Scientist: An aspartate that follows a proline in a loop is the landmark of this site, which lies on a DUF2750 domain-containing protein from Pseudoalteromonas. The binder is a nanobody.

Target sequence: MNNSNDIEIESQLDSFCEQVREQQTLWLLSAPDGGVASVTSAYDDNKDVLLLWHSEALAQKQCVNEWQDYTAIDISLSEYFDELAPALHDDGVWVGVNWAEGACSELSAQSLVNALTD

Starting nanobody: QVQLQESGGGLEQAGDSLRLSCAASGLTGSLYAIGWFRQAPGKEREFVAYISSRNGYTYYTNSVKGRFTISRDNAKNTVYLQMNSLKPEDTAVYYCARRILLGDFTEESQYRYWGQGTQVTVSS

This is the structural model for those sequences.
């Protein structure tokens, strides 16, 4: 991907964090077997990116094609801090926020912790 | 730190039943799963059974379907593997392991945290 949209991607991250701080919840897509939606990083072919959305509606819109059988599920912000972010860090998995139309803001799990606690 | 402790292993006769327990401590939450793996002497460790903490989805390797049942007690943060109709081929060290809900749940490389194992021996 061309990096010409870095400023817009940063604005997407700011909007995501604002909404999550207010609502205290994050959204994911979950498969029938309990797996969660991820993509390969746009910047590193060896890196998995777990997808997070700030709202059920945004997540549910992505239940098409390969994710057509997925369902939006939520976790609390405290569960992200205490459980998910440490596990993602240990596994070298990044997060991507508000993925749509093949793009999202990608960052490390700890960077998202920092952004959400600021 | 996540810690897993298996218990309940022992010596059984073919046809008997045994229940293994996997007690988890450290991290809790809804975005992980527990898998049971086993390793017989001289063989590679193999997947046995899986349960998702999120929605209770379960899956079993073919050789144990209908005989083994995996279940979870959320209040005790413990996963059980009920093993019925035991066969000598079930003899192995049984490990429980925990993963986040990414990747192929039958692949042991997808599990970050492992217990120390409990020995199950089934005599003919």

Numbering runs sequentially along each chain, with no antibody scheme. How do the two meet?

Colleague: The structures and outcomes here are all computed, with no experimental check. That aspartate is the target's D33, and the nanobody's Y57 and F105 rest against it. CDR1 hydrogen-bonds to the target's helical E79 and E83, while CDR3 reaches its V36, D91 and V93.

Scientist: Each step changes the parent sequence, meaning the best nanobody so far. What does Y50->R + N55->G + R112->S do?

Colleague: Predicted affinity falls sharply. In the parent, Y50 grazes the target's D33, N55 hydrogen-bonds to the backbone of its P32, and R112 lies against its D91. The variant has no reliable modelled placement, so the loss can't be traced to any one change.

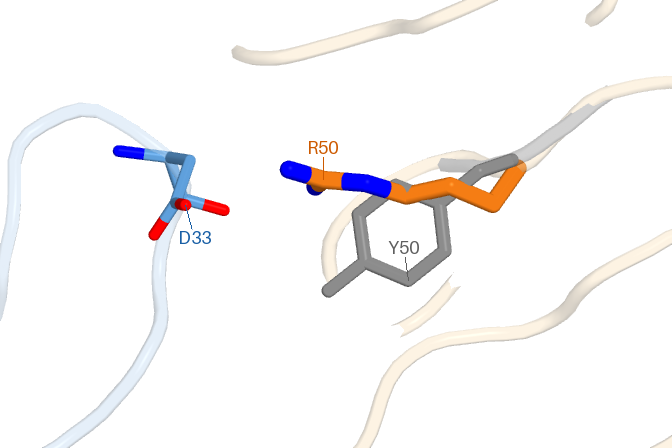
Y50->R near the target's D33, with the variant laid onto the parent's pose, the old side chain gray, the new one orange and target residues blue. Throughout, dashed lines are the polar contacts of just the one model drawn; the text counts only contacts that most of the models share.

Scientist: And S53->A + L101->G?

Colleague: That is a much poorer predicted binder, again without a trustworthy pose. S53 has no lasting target contact, whereas L101 in CDR3 covers the target's G34, G35 and V36 and pairs backbones with V36. Glycine removes that side chain and loosens the loop, making it the likelier cause, though it isn't tested alone.

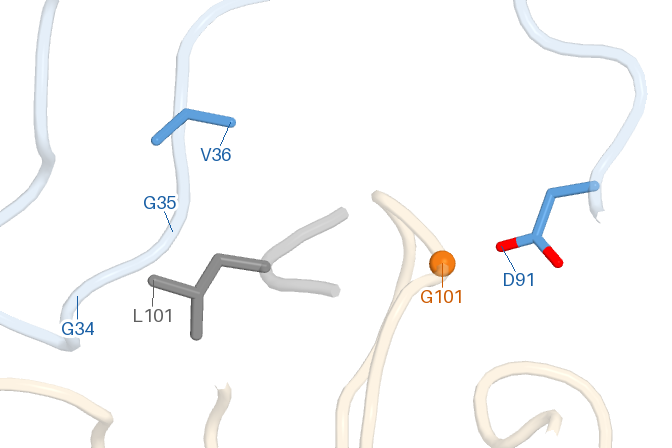
L101->G, laid onto the parent's pose, beside the target's G34, G35, V36 and D91.

Scientist: What about S52->A in CDR2?

Colleague: Predicted affinity rises, and this becomes the parent sequence. Both side chains only brush the target's D33 and G34, but the neighbors shift. Binder Y50 gains a hydrogen bond to the D33 backbone, and R54 gains a salt bridge and a backbone hydrogen bond with the target's D74, although binder L31 loses touch with L84. Dropping the hydroxyl may let CDR2 settle better.

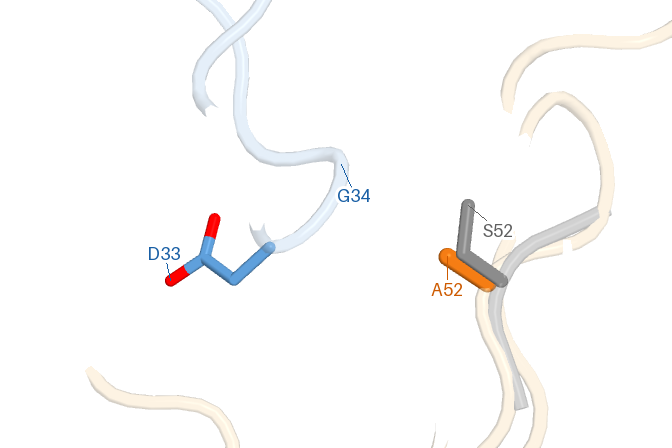
S52->A next to the target's D33 and G34.

Scientist: How does I100->R + L101->F + Q110->N fare in CDR3?

Colleague: It is a better predicted binder and is carried forward. R100 gives up isoleucine's contact with the target's A87 but stays against D91, where positive charge plausibly helps. F101 keeps the V36 backbone bond and now meets the target's hydrophobic L50, L84 and A87. Position 110 has no stable contact either way. Binder R98 and R99 also form salt bridges with E83 and D33, respectively. No single change can take the credit.

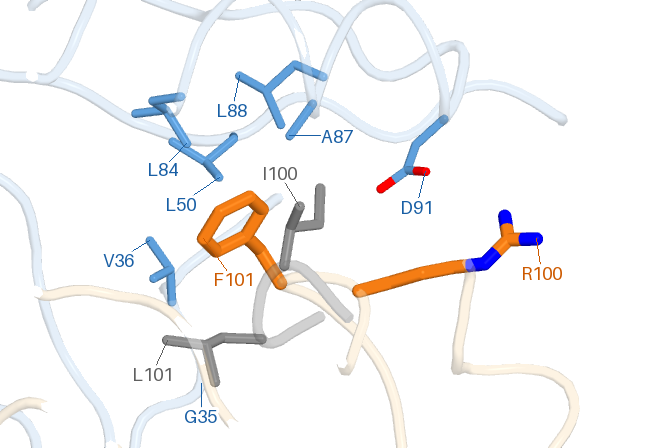
L101->F and I100->R among the target's V36, L50, L84, A87 and D91.

Scientist: What happens with L31->Y in CDR1?

Colleague: Predicted affinity falls a long way. Tyrosine keeps leucine's contact with the target's I75, reaches L84 and hydrogen-bonds to E83. However, binder S30 loses its hydrogen bonds to E79, and F101 loses its backbone bond to V36. The larger ring probably pushes the surrounding loops out of place.

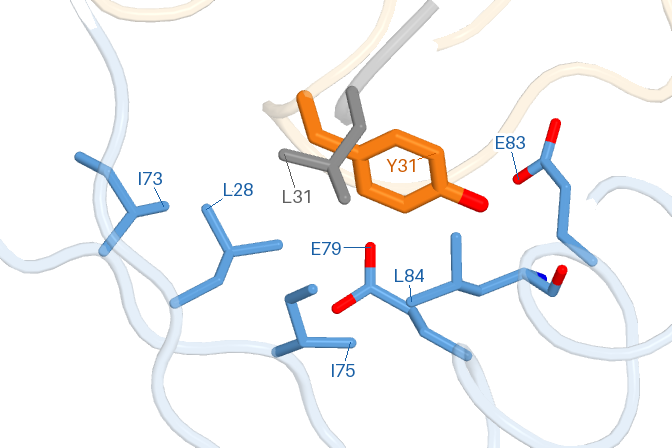
L31->Y with the target's I75, E79, E83 and L84.

Scientist: And L27->F + S30->H + Y57->K?

Colleague: The result is a far poorer predicted binder. F27 loses leucine's light touch on the target's E83. H30 still bonds to E79, but without serine's backbone hydrogen bond. K57 only skims P32, where tyrosine lies against both P32 and D33, and binder R54 loses its D74 salt bridge. With both CDR1 and CDR2 disturbed, the cause stays open.

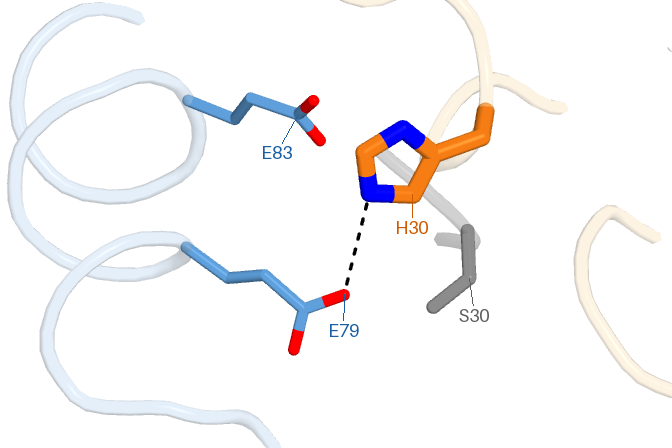
S30->H near the target's E79 and E83, with the old binder laid onto the new pose.

Scientist: What comes of R99->K + F101->L?

Colleague: Predicted affinity rises, giving a new parent sequence. The restored leucine sits differently than at the start, against the target's L84, A87 and L88, with its backbone bonded to D91 instead of V36. K99 gives up arginine's bonds to D33, and binder R98 loses its E83 salt bridge. A better hydrophobic fit may outweigh those losses, but the contacts alone don't establish that.

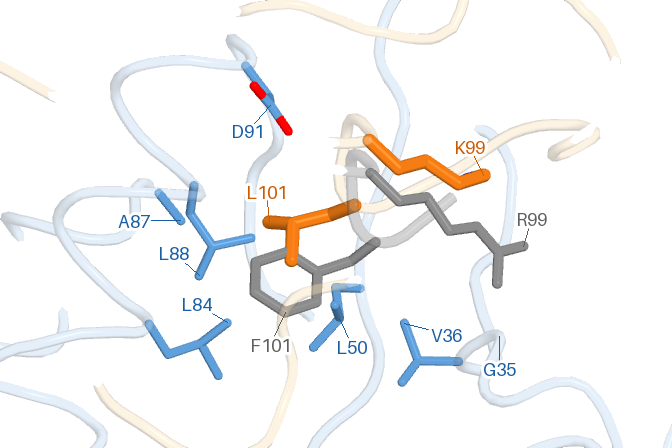
F101->L and R99->K, with the target's V36, L84, A87, L88 and D91.

Scientist: How about R112->N?

Colleague: Predicted affinity is about level, so the parent stays. Arginine lies along the target's D90, bonds to its backbone and forms a salt bridge with D91. Asparagine offers just a hydrogen bond to D91, which suggests that a neutral polar contact is enough here.

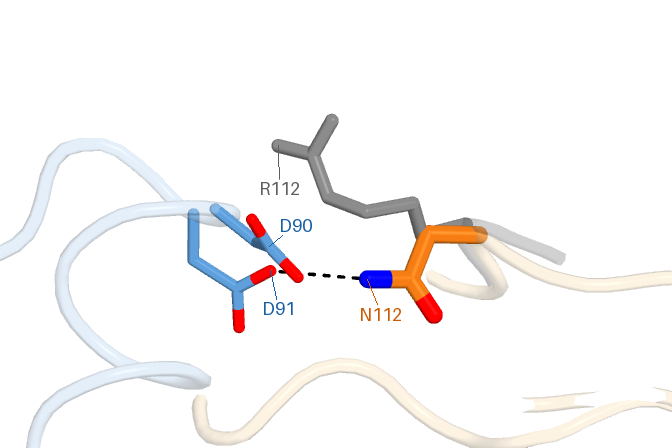
R112->N beside the target's D90 and D91.

Scientist: And R100->G + R112->S?

Colleague: This one is a poorer predicted binder. G100 hardly reaches the target's D91, which R100 leans against, and S112 keeps no regular contact. Since asparagine is tolerated at 112, the cost may come from losing R100 or from withdrawing both side chains from this acidic patch.

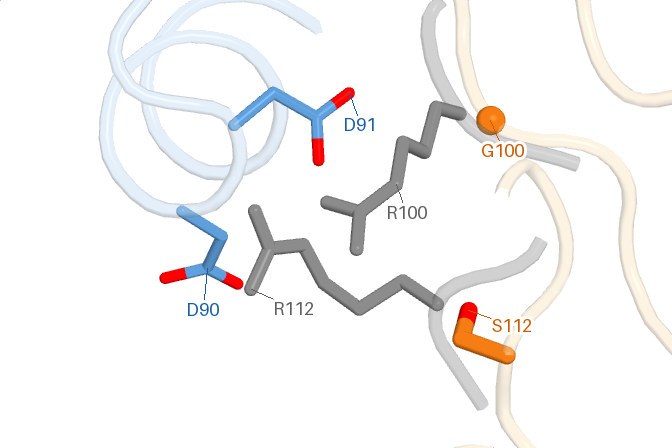
R112->S and R100->G near the target's D90 and D91.

Scientist: What does G29->D + Y57->W + L101->I give?

Colleague: Predicted affinity falls. W57 and I101 keep the contacts of the residues they replace, but binder S30 loses its bonds to the target's E79, and R54 leaves I73. Position 29 lightly touches E79 and E83 as glycine, and only E83 as aspartate. Repulsion from those glutamates is a plausible cause, though not an isolated one.

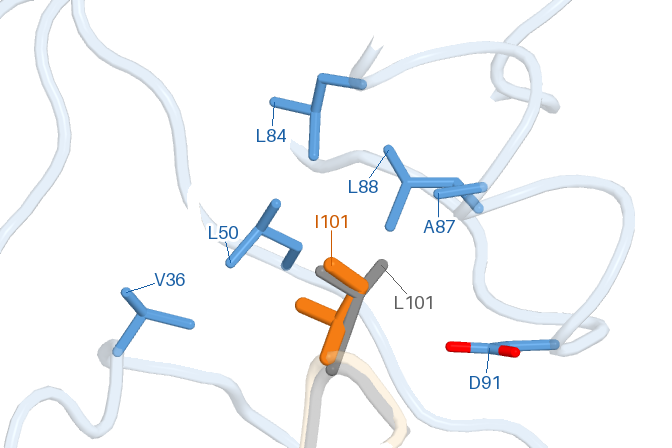
L101->I among the target's L84, A87, L88 and D91.

Scientist: What about R54->W + N55->Y in CDR2?

Colleague: The pair makes a poorer predicted binder. W54 lies against the target's I73 and I75, and Y55 spreads over the target's S30, A31, P32 and I73. In exchange, arginine's bonds to D74 and asparagine's bond to the P32 backbone disappear, as does a hydrogen bond from binder T28 to E83. The extra aromatic surface apparently doesn't repay the lost polar contacts.

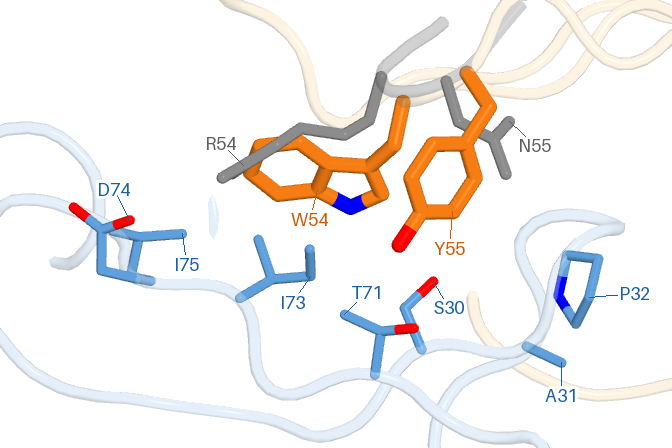
R54->W and N55->Y against the target's S30, A31, P32, I73, D74 and I75.

Scientist: And Y50->F?

Colleague: Predicted affinity hardly moves, and the parent is kept. Without the hydroxyl, the hydrogen bond to the target's D33 backbone gives way to a faint contact, and binder Y57 slips off P32. That hydrogen bond seems dispensable.

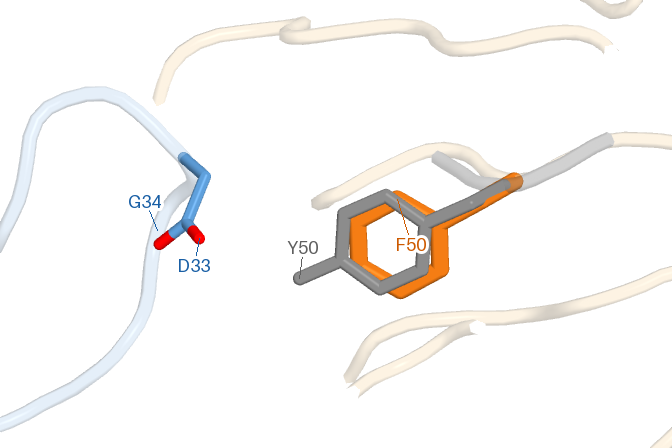
Y50->F near the target's D33 and G34.

Scientist: What does Y57->L do by itself?

Colleague: Predicted affinity falls steeply. Leucine still meets the target's P32 but no longer D33. Binder Y59 picks up contact with D33, while R54 loses its D74 salt bridge. Tyrosine's flat ring probably fits across the proline and its neighbor in a way that branched leucine can't.

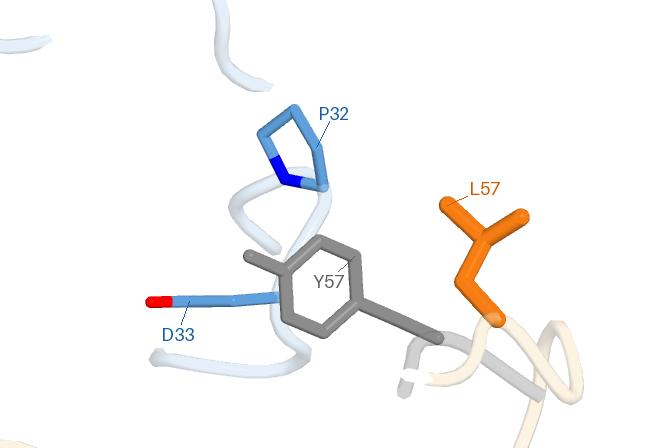
Y57->L at the target's P32 and D33.

Scientist: And in combination, as T28->L + Y57->L?

Colleague: That too is a much poorer predicted binder. L28 loses threonine's hydrogen bonds to the target's E83, and binder S30 loses its backbone bond to E79. L57 scarcely reaches P32, with Y59 again meeting D33. The change at 57 causes a large drop alone, so this says little about position 28.

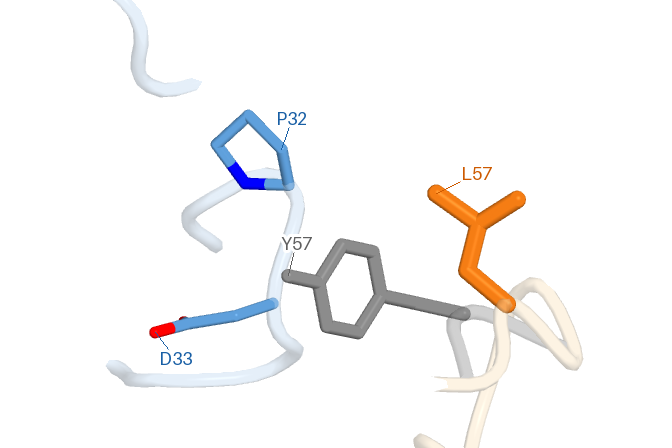
Y57->L, in the variant that also carries T28->L, by the target's P32 and D33.

Scientist: Then what of T28->W?

Colleague: Predicted affinity is essentially unchanged, and the parent stands. Tryptophan only grazes the target's E83, to which threonine bonds through both backbone and side chain. Those bonds may add little, perhaps because water competes for them.

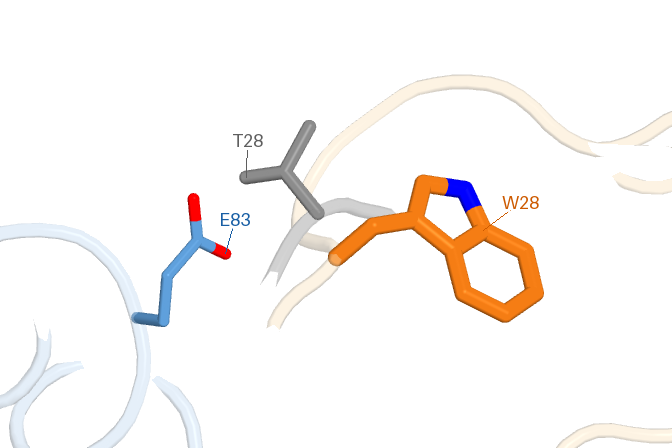
T28->W beside the target's E83.

Scientist: How does R54->N + L101->V compare?

Colleague: It is neither a better nor a poorer predicted binder, so it isn't adopted. V101 keeps leucine's contacts with the target's L84, A87, L88 and D91. N54 leaves I73 and D74 and instead hydrogen-bonds to the target's S30 and the G34 backbone. New polar partners may replace the salt bridge, although the two changes could also offset each other.

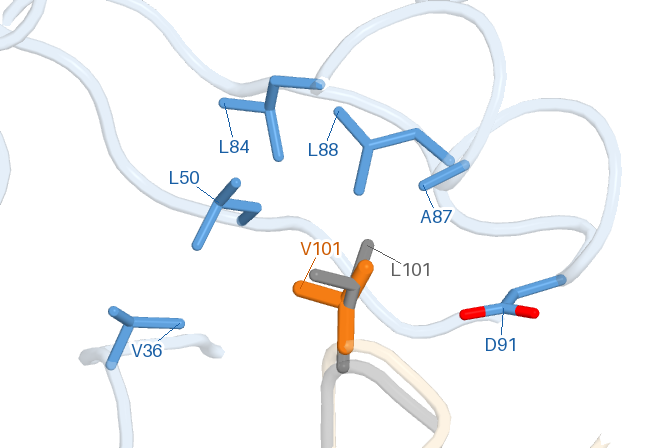
L101->V among the target's L84, A87, L88 and D91.

Scientist: And L31->G?

Colleague: Predicted affinity falls. Glycine gives up leucine's contacts with the target's I75 and L84 and just brushes E83. Binder S30 loses its bonds to E79, and T28 loses one to E83, while R54 finds a salt bridge with E79. Taken with the tyrosine result, this suggests that a medium-sized hydrophobic side chain holds CDR1 in position.

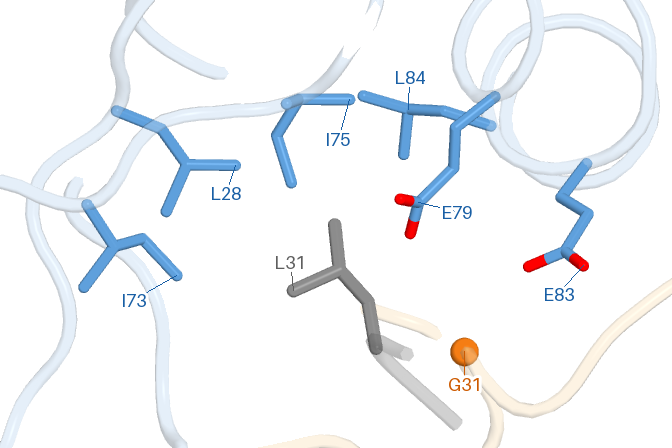
L31->G with the target's I75, E79, E83 and L84.

Scientist: What about S30->G + Y57->N?

Colleague: It comes out a poorer predicted binder. G30 loses serine's hydrogen bonds to the target's E79, and N57 trades the ring's contacts for a hydrogen bond to the P32 backbone. Binder A52 and Y59 now meet D33, and R54 pairs with E79. These new contacts may explain why the drop is milder than with leucine at 57, but the two changes can't be separated.

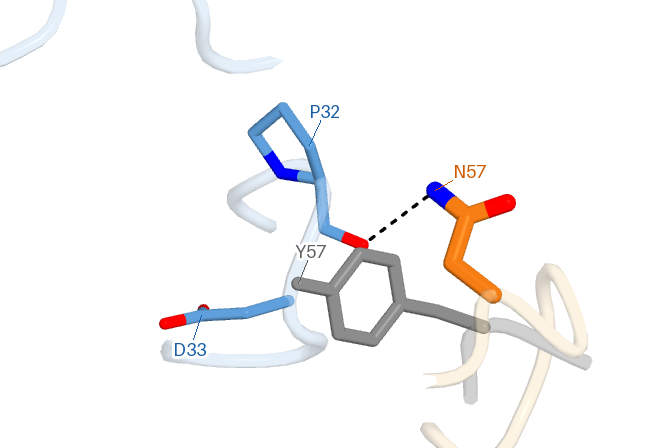
Y57->N at the target's P32 and D33.

Scientist: Which design is best overall?

Colleague: The one carrying S52->A + R99->K + I100->R + Q110->N, with leucine back at 101. It is a far better predicted binder than the starting nanobody, and its modelled interface is a confident one.

Final nanobody: QVQLQESGGGLEQAGDSLRLSCAASGLTGSLYAIGWFRQAPGKEREFVAYIASRNGYTYYTNSVKGRFTISRDNAKNTVYLQMNSLKPEDTAVYYCARKRLLGDFTEESNYRYWGQGTQVTVSS

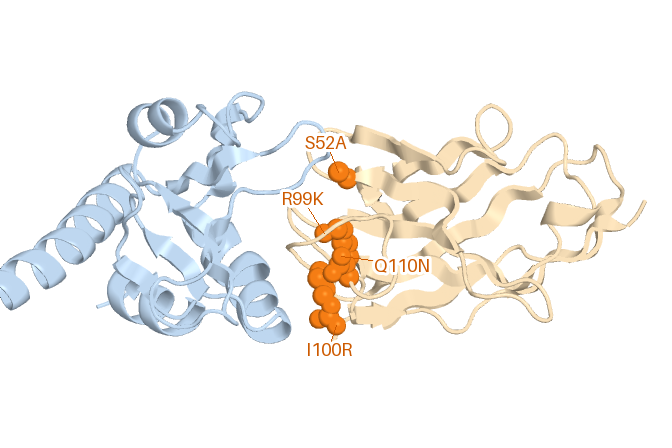
The whole final complex, with the target pale blue, the binder pale orange and side chains that differ from the start as orange spheres.

Scientist: So what does this target want from a binder?

Colleague: The predictions favor a close fit to the hydrophobic patches, with polar partners for the acidic residues around them. In CDR1, that means leucine at 31 against the target's I75 and L84, and probably serine at 30 for E79. In CDR2, they favor tyrosine at 57 over the target's P32 and D33, alanine over serine at 52, and polar side chains at 54 and 55.

In CDR3, they favor an aliphatic residue at 101 against the target's L84, A87 and L88, with leucine best supported and valine apparently tolerated. The target's D90 and D91 seem to suit arginine at 100 and arginine or asparagine at 112. Binder L102 and F105 also sit in the interface but are never varied, while 28 accepts tryptophan and 50 accepts phenylalanine.

The clearest things to avoid are glycine or tyrosine at 31 and leucine at 57. Combined changes also argue, less firmly, against glycine at 101, aspartate at 29, aromatics at both 54 and 55, and shrinking 100 and 112 together.